Substitutions in a minibinder against a Bacillaceae group-specific protein

The target is the group-specific protein from Bacillaceae.

Target sequence: MTENRKVELIKKISEDIIRLSVKDKPGRAMSEHEKSIELLARAMCDFSVMYLSPQTDHDEILKGTLSKVKIAFNTIEQSKKHSIVIKRV

Starting binder: DNILKLEIEFELESGEIVSITIAVDLDKKSQTFDQEVTAKDGTVYDIFIEVFVYDTYLELAILMEKDDKVTMATIADFDKDADEVEVEAN

This is the structural model for those sequences.
């Protein structure tokens, strides 16, 4: 199995993990572990894309990748000290 | 023309509320927002949000930082038909 084929498979499995983590019904709460799994799988997809397409803007993709990893880390800590309100304008 | 405008309010440790407004294009599967906000004491916070659009709801991955240190982080769901959602952040 070639190096590129291995990375393509990693990308596909990561996409499948995202689908398993994402809910069809908005009324079902996603656990903190499910949220972290989704974010890390998305980060893996980002790295796979960067590997397979070296001409893409890696710095721009890495901004989102780093953010997802930071959020996943902080979600696992489960130190809920702050409130965020999201409002329709 | 398929835009959902959201105001996102962050309650700082001081009790001060800082906010940003983002305009989400519901025809894009994902998009990012990178903004700064300045508190009354002059502190600058960097806010980075990635939005994932699904059929009935959005998922918002929200990160706020001060001097490259995470001050708030969460992933929130917003039903496209909702007026408001409140979430707890780490």
């Amino acid at each position: 199995m070639t190096e590129n084929r291995k990375v393509e498979l990693i990308k596909k499995i990561s996409e499948d993990i995202i689908r398993l983590s994402v809910k069809d019904k908005p009324g079902r709460a996603m656990s903190e572990h499910e949220k972290s799994i989704e974010l890390l799988a998305r980060a893996m997809c980002d790295f796979s894309v960067m590997y397979l397409s070296p001409q893409t803007d890696h710095d721009e993709i890495l901004k989102g990748t780093l953010s997802k990893v930071k959020i996943a880390f902080n979600t696992i800590e489960q130190s809920k000290k702050h409130s965020i309100v999201i409002k329709r304008v | 023309d398929n835009i959902l405008k959201l105001e996102i309010e962050f309650e700082l440790e001081s009790g001060e509320i800082v906010s940003i407004t983002i305009a989400v294009d519901l025809d894009k599967k994902s998009q990012t927002f990178d903004q700064e906000v300045t508190a009354k004491d002059g502190t600058v916070y960097d806010i980075f949000i990635e939005v994932f659009v699904y059929d009935t709801y959005l998922e918002l991955a929200i990160l706020m930082e001060k001097d490259d240190k995470v001050t708030m982080a969460t992933i929130a769901d917003f039903d496209k038909d909702a007026d408001e959602v409140e979430v707890e952040a780490n």

All structures and binding outcomes here are computational predictions, and none comes from an assay.

1. Computed for Leu6His with Val87Leu: weaker binding than the starting design, which is the first reference. His6 still rests against target Ile86, and Leu87 keeps the backbone pairing and packing with target Ile84. A polar imidazole may be a poorer partner for isoleucine than leucine is, but the two substitutions cannot be separated.

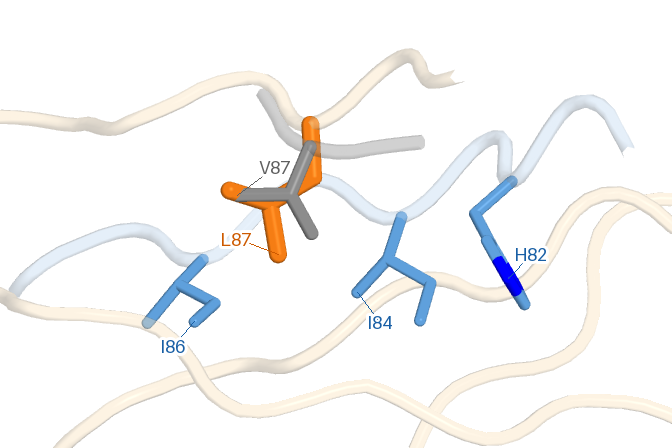
Val87Leu near target His82, Ile84 and Ile86, with the old side chain gray, the new one orange and target residues blue. Each close-up shows one of several predicted models, with close polar atoms joined by dashes; the text goes by what most predictions agree on, which may be fewer bonds.

2. Should Glu11Leu be made, recognition of the target is predicted to continue essentially unaltered. This strand 1 residue pairs with target Ser83 through its backbone, which either side chain allows. Leucine adds some packing on that serine, to no evident benefit, and is not kept.

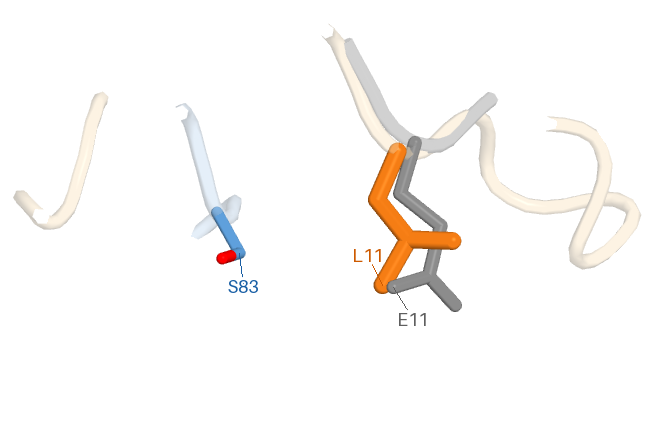
Glu11Leu beside target Ser83.

3. Our model suggests that Phe52Lys with Val85Trp severely hinders recognition. In the reference, Phe52 lies against target Arg42, and binder Val85 pairs with and packs against target Ile86. The variant cannot be placed reliably on the target, so its contacts are unknown. Repulsion between lysine and arginine, or crowding by tryptophan, could be responsible.

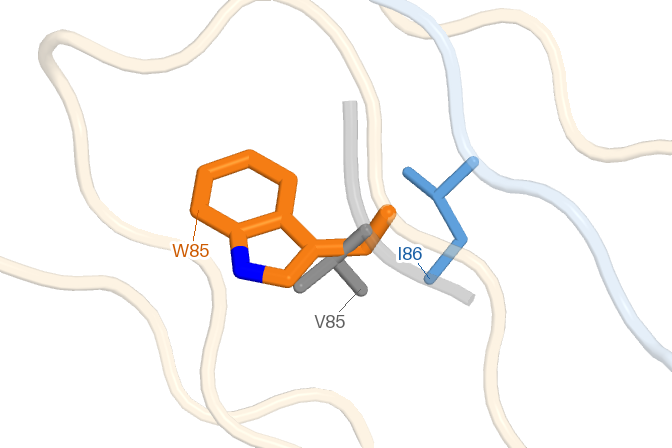
Val85Trp with target Ile86.

4. Leu6Arg with Glu88Lys is likely a setback. Arg6 reaches beyond target Ile86 to Lys87 and Arg88, bringing like charges together, while binder residue 88 gives up its packing on target Lys80. Binder Asp83 gains a salt bridge to target Arg88, but binder Lys5 loses its backbone pairing with target Val89. Added positive charge plausibly suits this basic stretch poorly.

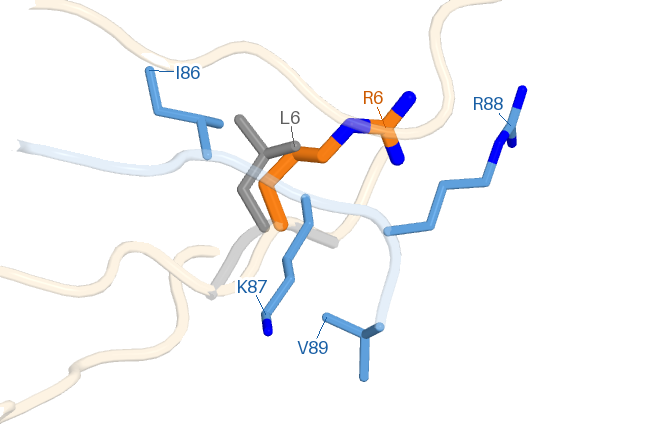
Leu6Arg with target Ile86, Lys87, Arg88 and Val89.

5. Computed for Ile8Tyr with Thr71His: about the same binding. Tyr8 takes over the packing on target Ile86, and His71 preserves a backbone hydrogen bond to target His82. Both roles survive the larger side chains, and the reference stands.

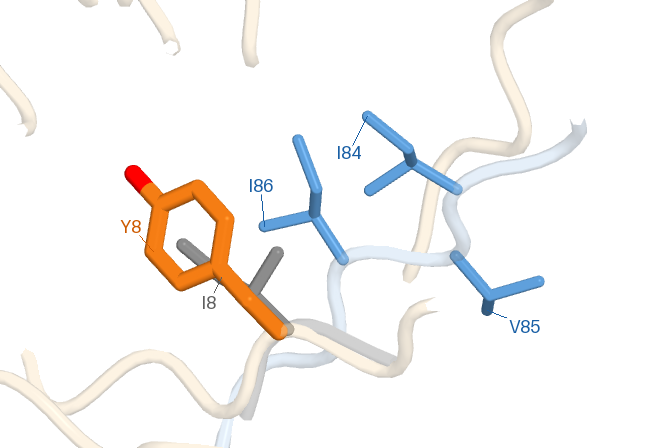
Ile8Tyr alongside target Ile84, Val85 and Ile86.

6. With Asp79Glu, recognition is expected to stay much as it is. Asp79, in strand 6, only grazes target Pro26 and Arg88. The longer glutamate reaches far enough to pack on Pro26, but this peripheral contact seems to add little, and the substitution is set aside.

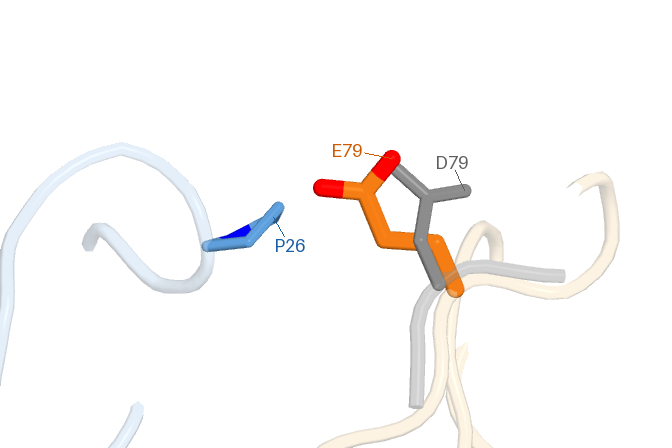
Asp79Glu near target Pro26.

7. Our model suggests that Ala76Ser with Ala89Trp has little effect on recognition. Residue 76 only brushes target Ile86 in either form. Ala89 pairs with the backbone of target Lys81 and His82 and packs on Ile84, whereas Trp89 merely skims target residues 80 to 82. The contacts do not explain why this loss costs so little. The reference is unchanged.

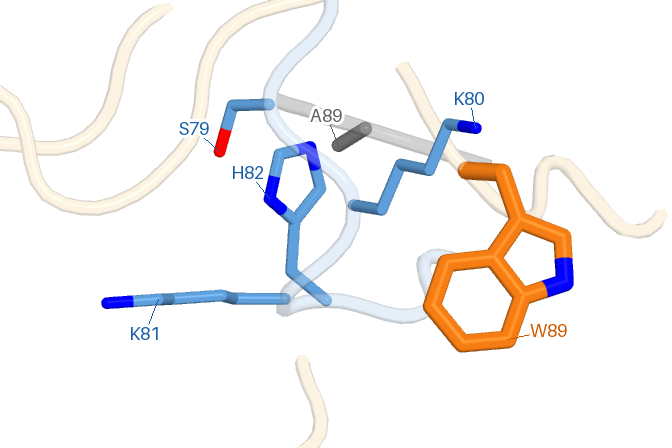
Ala89Trp with target Ser79, Lys80, Lys81 and His82, the old binder overlaid on the new pose.

8. Ala73Pro is likely a loss for binding. Like alanine, proline packs against Ile71 and Asn74 on a target helix, so the contacts offer no explanation. Proline lacks an amide hydrogen and restricts the backbone, and may therefore strain strand 6.

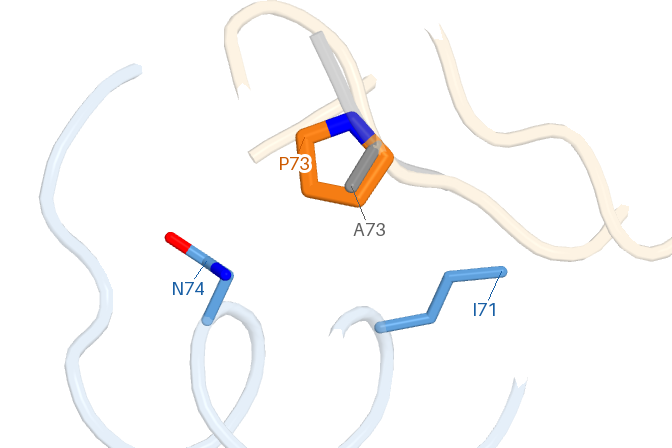
Ala73Pro facing target Ile71 and Asn74.

9. Computed for Leu63Ile: weaker binding. Both isomers, in strand 5, contact target Ser67, Lys70 and Ile71. Since the partners are the same, the cause may be shape: isoleucine branches closer to the backbone and could fit this helical surface less well.

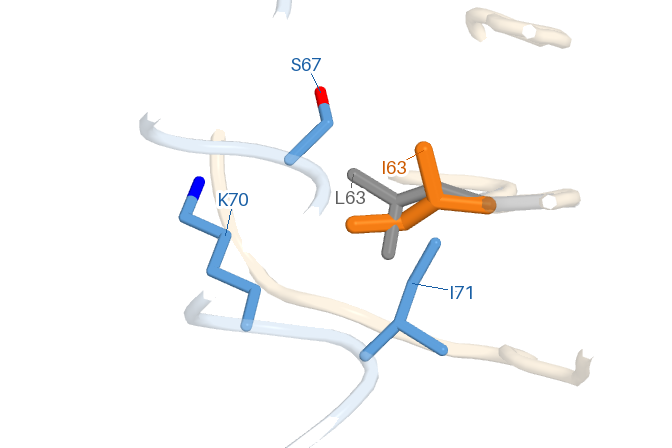
Leu63Ile against target Ser67, Lys70 and Ile71.

10. Should Phe78Tyr and Asn90Ser be made together, recognition is predicted to improve. Tyr78 retains the ring's packing on target Ile86 and trades packing on target Arg88 for a hydrogen bond to its backbone. At the binder's C-terminus, Ser90 loses contact with target Gln78, stays against target Asn74 and bonds to that residue's backbone. Either new hydrogen bond could contribute. Both substitutions enter the reference.

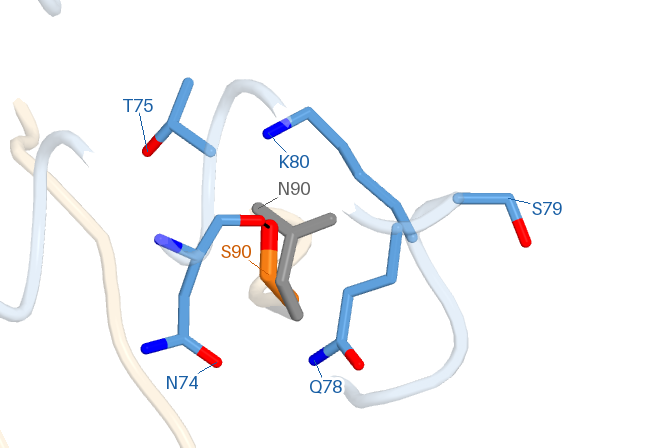
Asn90Ser among target Asn74, Thr75, Gln78, Ser79 and Lys80.

11. Our model suggests that Leu6Gly with Asp68Ile greatly hinders recognition, and no dependable complex emerges. Glycine removes the side chain that covers target Ile86 and may loosen strand 1. Asp68 is a loop residue with only marginal contact to target Lys70, though isoleucine could disturb the loop itself. Neither substitution can be singled out.

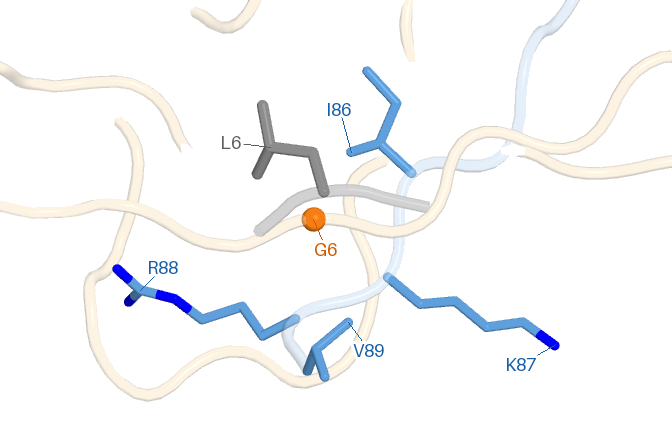
Leu6Gly with target Ile86, Lys87, Arg88 and Val89.

12. Thr74Ile with Glu84Gln is likely detrimental. Ile74 packs on target Ile84, which threonine hardly reaches, but binder Ile62 and Met72 lose their hold on that residue. Gln84 still lies against target Lys87, now without a complementary charge. Either change might outweigh the new salt bridges to target Lys80 and Lys81. Both are dropped.

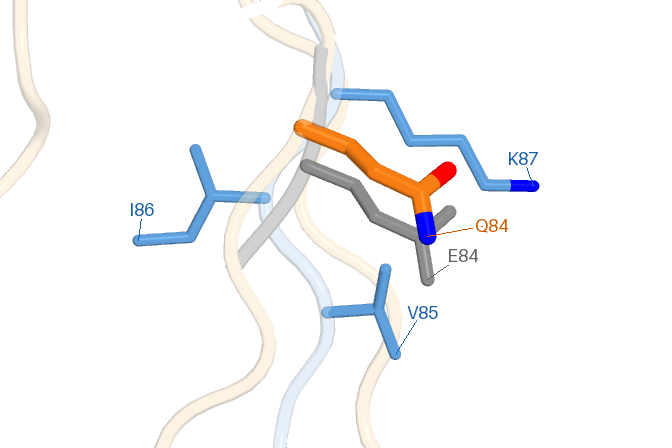
Glu84Gln near target Val85, Ile86 and Lys87.

13. Computed for Ala73Ser: tighter binding. Serine keeps alanine's packing on target Ile71 and adds a hydrogen bond to target Asn74. Nearby, binder Thr74 settles against target Ile84 and binder Ala89 against target His82. A small hydroxyl appears well suited to this meeting of nonpolar and polar surface, without the backbone constraint of proline. Ser73 joins Tyr78 and Ser90 in the reference.

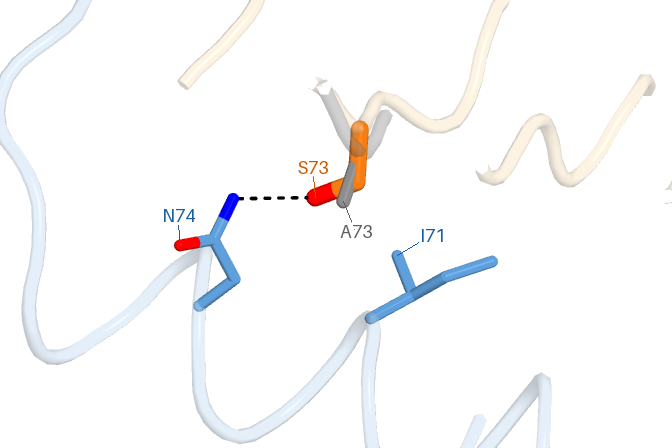
Ala73Ser facing target Ile71 and Asn74.

14. With Glu59Arg and Ser90Asn, recognition is expected to deteriorate sharply. Glu59, in strand 5, forms salt bridges with target Lys25 and Arg42, despite sitting near target Glu38. Arg59 bridges to Glu38 and packs on target Lys35 instead, while binder Tyr57 and Asp77 also lose Lys25. Asn90, the starting residue, lacks serine's bond to the backbone of target Gln78. The disrupted charge network is a plausible cause, but it is not tested alone.

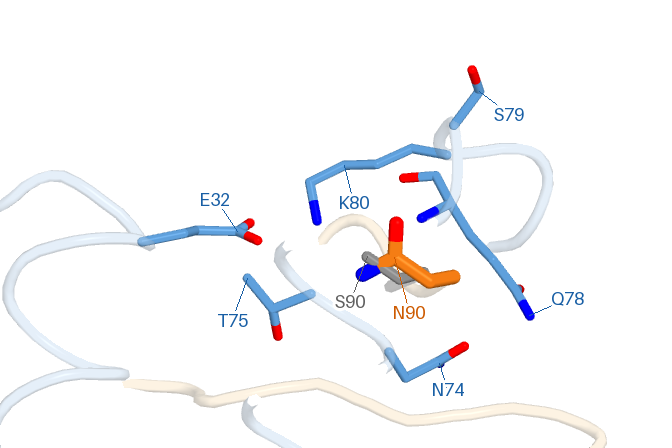
Ser90Asn with target residues including Asn74, Thr75 and Gln78.

15. Our model suggests that Val85Lys does not appreciably affect recognition. In the current reference, this strand 7 residue holds target Ile86 through backbone hydrogen bonding, which lysine preserves. The position evidently tolerates a flexible, charged side chain, though this does not show whether the tryptophan of step 3 fits. Valine stays.

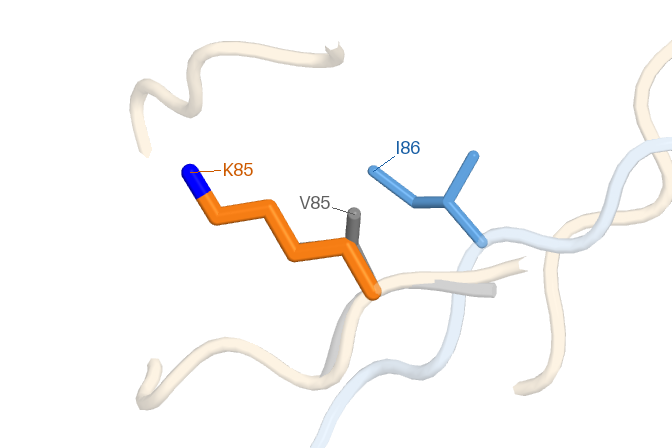
Val85Lys beside target Ile86.

16. Phe52Glu with Leu63Met is likely a large setback. Glu52 adds a salt bridge to target Arg42, and Met63 meets the same target residues as leucine. However, binder Phe48 comes away from target Gly64 and Ser67, and binder Glu65 stops packing on target Lys70. The new charge pair apparently cannot make up for poorer packing along the helix, whichever substitution causes it.

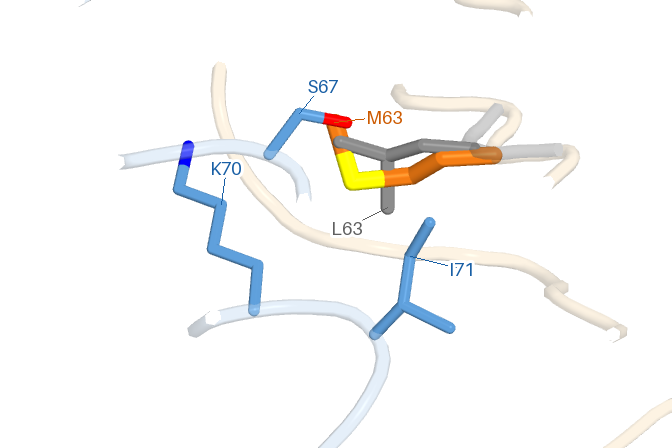
Leu63Met against target Ser67, Lys70 and Ile71.

17. Computed for Phe48Tyr: weaker binding. The strand 4 ring still covers target Lys63, Gly64 and Ser67. Elsewhere, binder Asp34 gains a salt bridge to target Lys63 and Ser90 loses its bond to target Gln78. The added hydroxyl makes no hydrogen bond to the target, so it may pay a desolvation cost with no return.

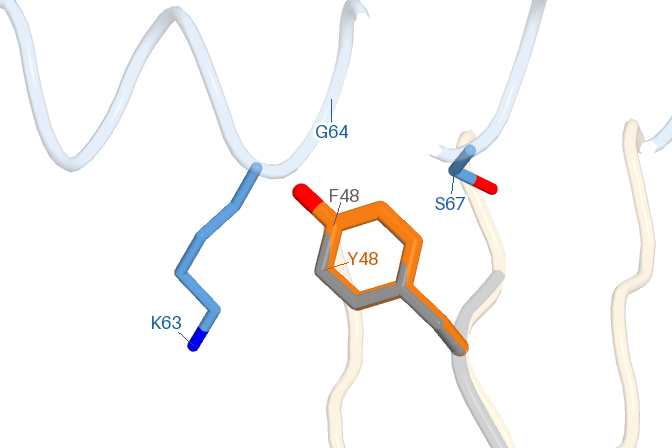
Phe48Tyr over target Lys63, Gly64 and Ser67.

18. Should Asp68Glu be made, predicted recognition remains about the same. Both acidic side chains sit in a loop at the fringe of the interface, scarcely reaching target Lys70. The extra length creates no new interaction, and the reference is retained.

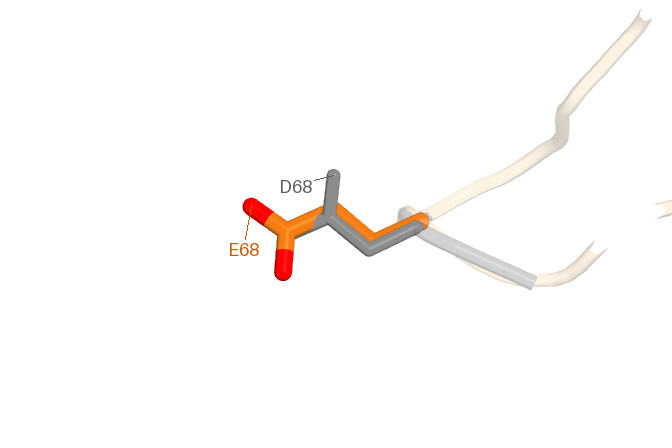
Asp68Glu, with no target residue close enough to be drawn.

The best design is that of step 13, carrying Ala73Ser, Phe78Tyr and Asn90Ser. It is predicted to bind far better than the starting design, with a confidently modelled interface.

Final binder: DNILKLEIEFELESGEIVSITIAVDLDKKSQTFDQEVTAKDGTVYDIFIEVFVYDTYLELAILMEKDDKVTMSTIADYDKDADEVEVEAS

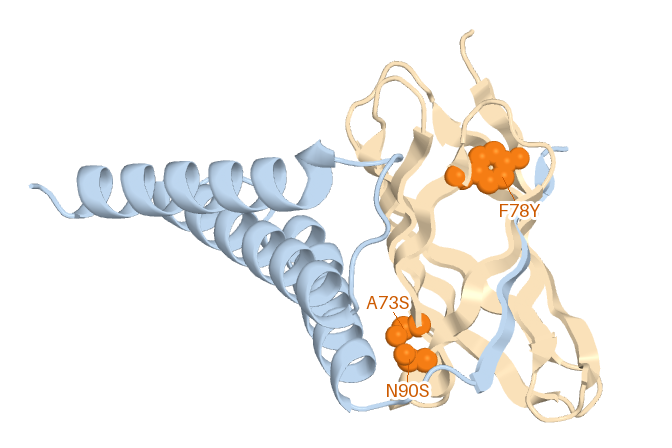
The whole final complex, with the target pale blue, the binder pale orange and side chains that differ from the start as orange spheres.

The predictions favor a binder that pairs its strands 1 and 7 with the target's C-terminal strand and covers target Ile84 and Ile86 with nonpolar side chains, such as Leu6, Ile8, Phe10, Met72 and Val87. Binder positions 11 and 85, which work mainly through their backbone, accept the single substitutions tried, as do peripheral positions 68 and 79.

Against the target's helices, they favor phenylalanine at binder position 48, leucine at 63 and serine at 73, where a hydroxyl reaches target Asn74. Tyr78 and Ser90 add hydrogen bonds to the target backbone and are supported as a pair. Evidence from paired substitutions also argues for keeping binder Phe52 against target Arg42, and Glu59 bridging target Lys25 and Arg42.

The predictions disfavor proline at binder position 73, isoleucine at 63 and tyrosine at 48. Less certainly, they argue against replacing Leu6 with a polar residue or glycine, and against placing positive charge beside the target's lysines and arginines.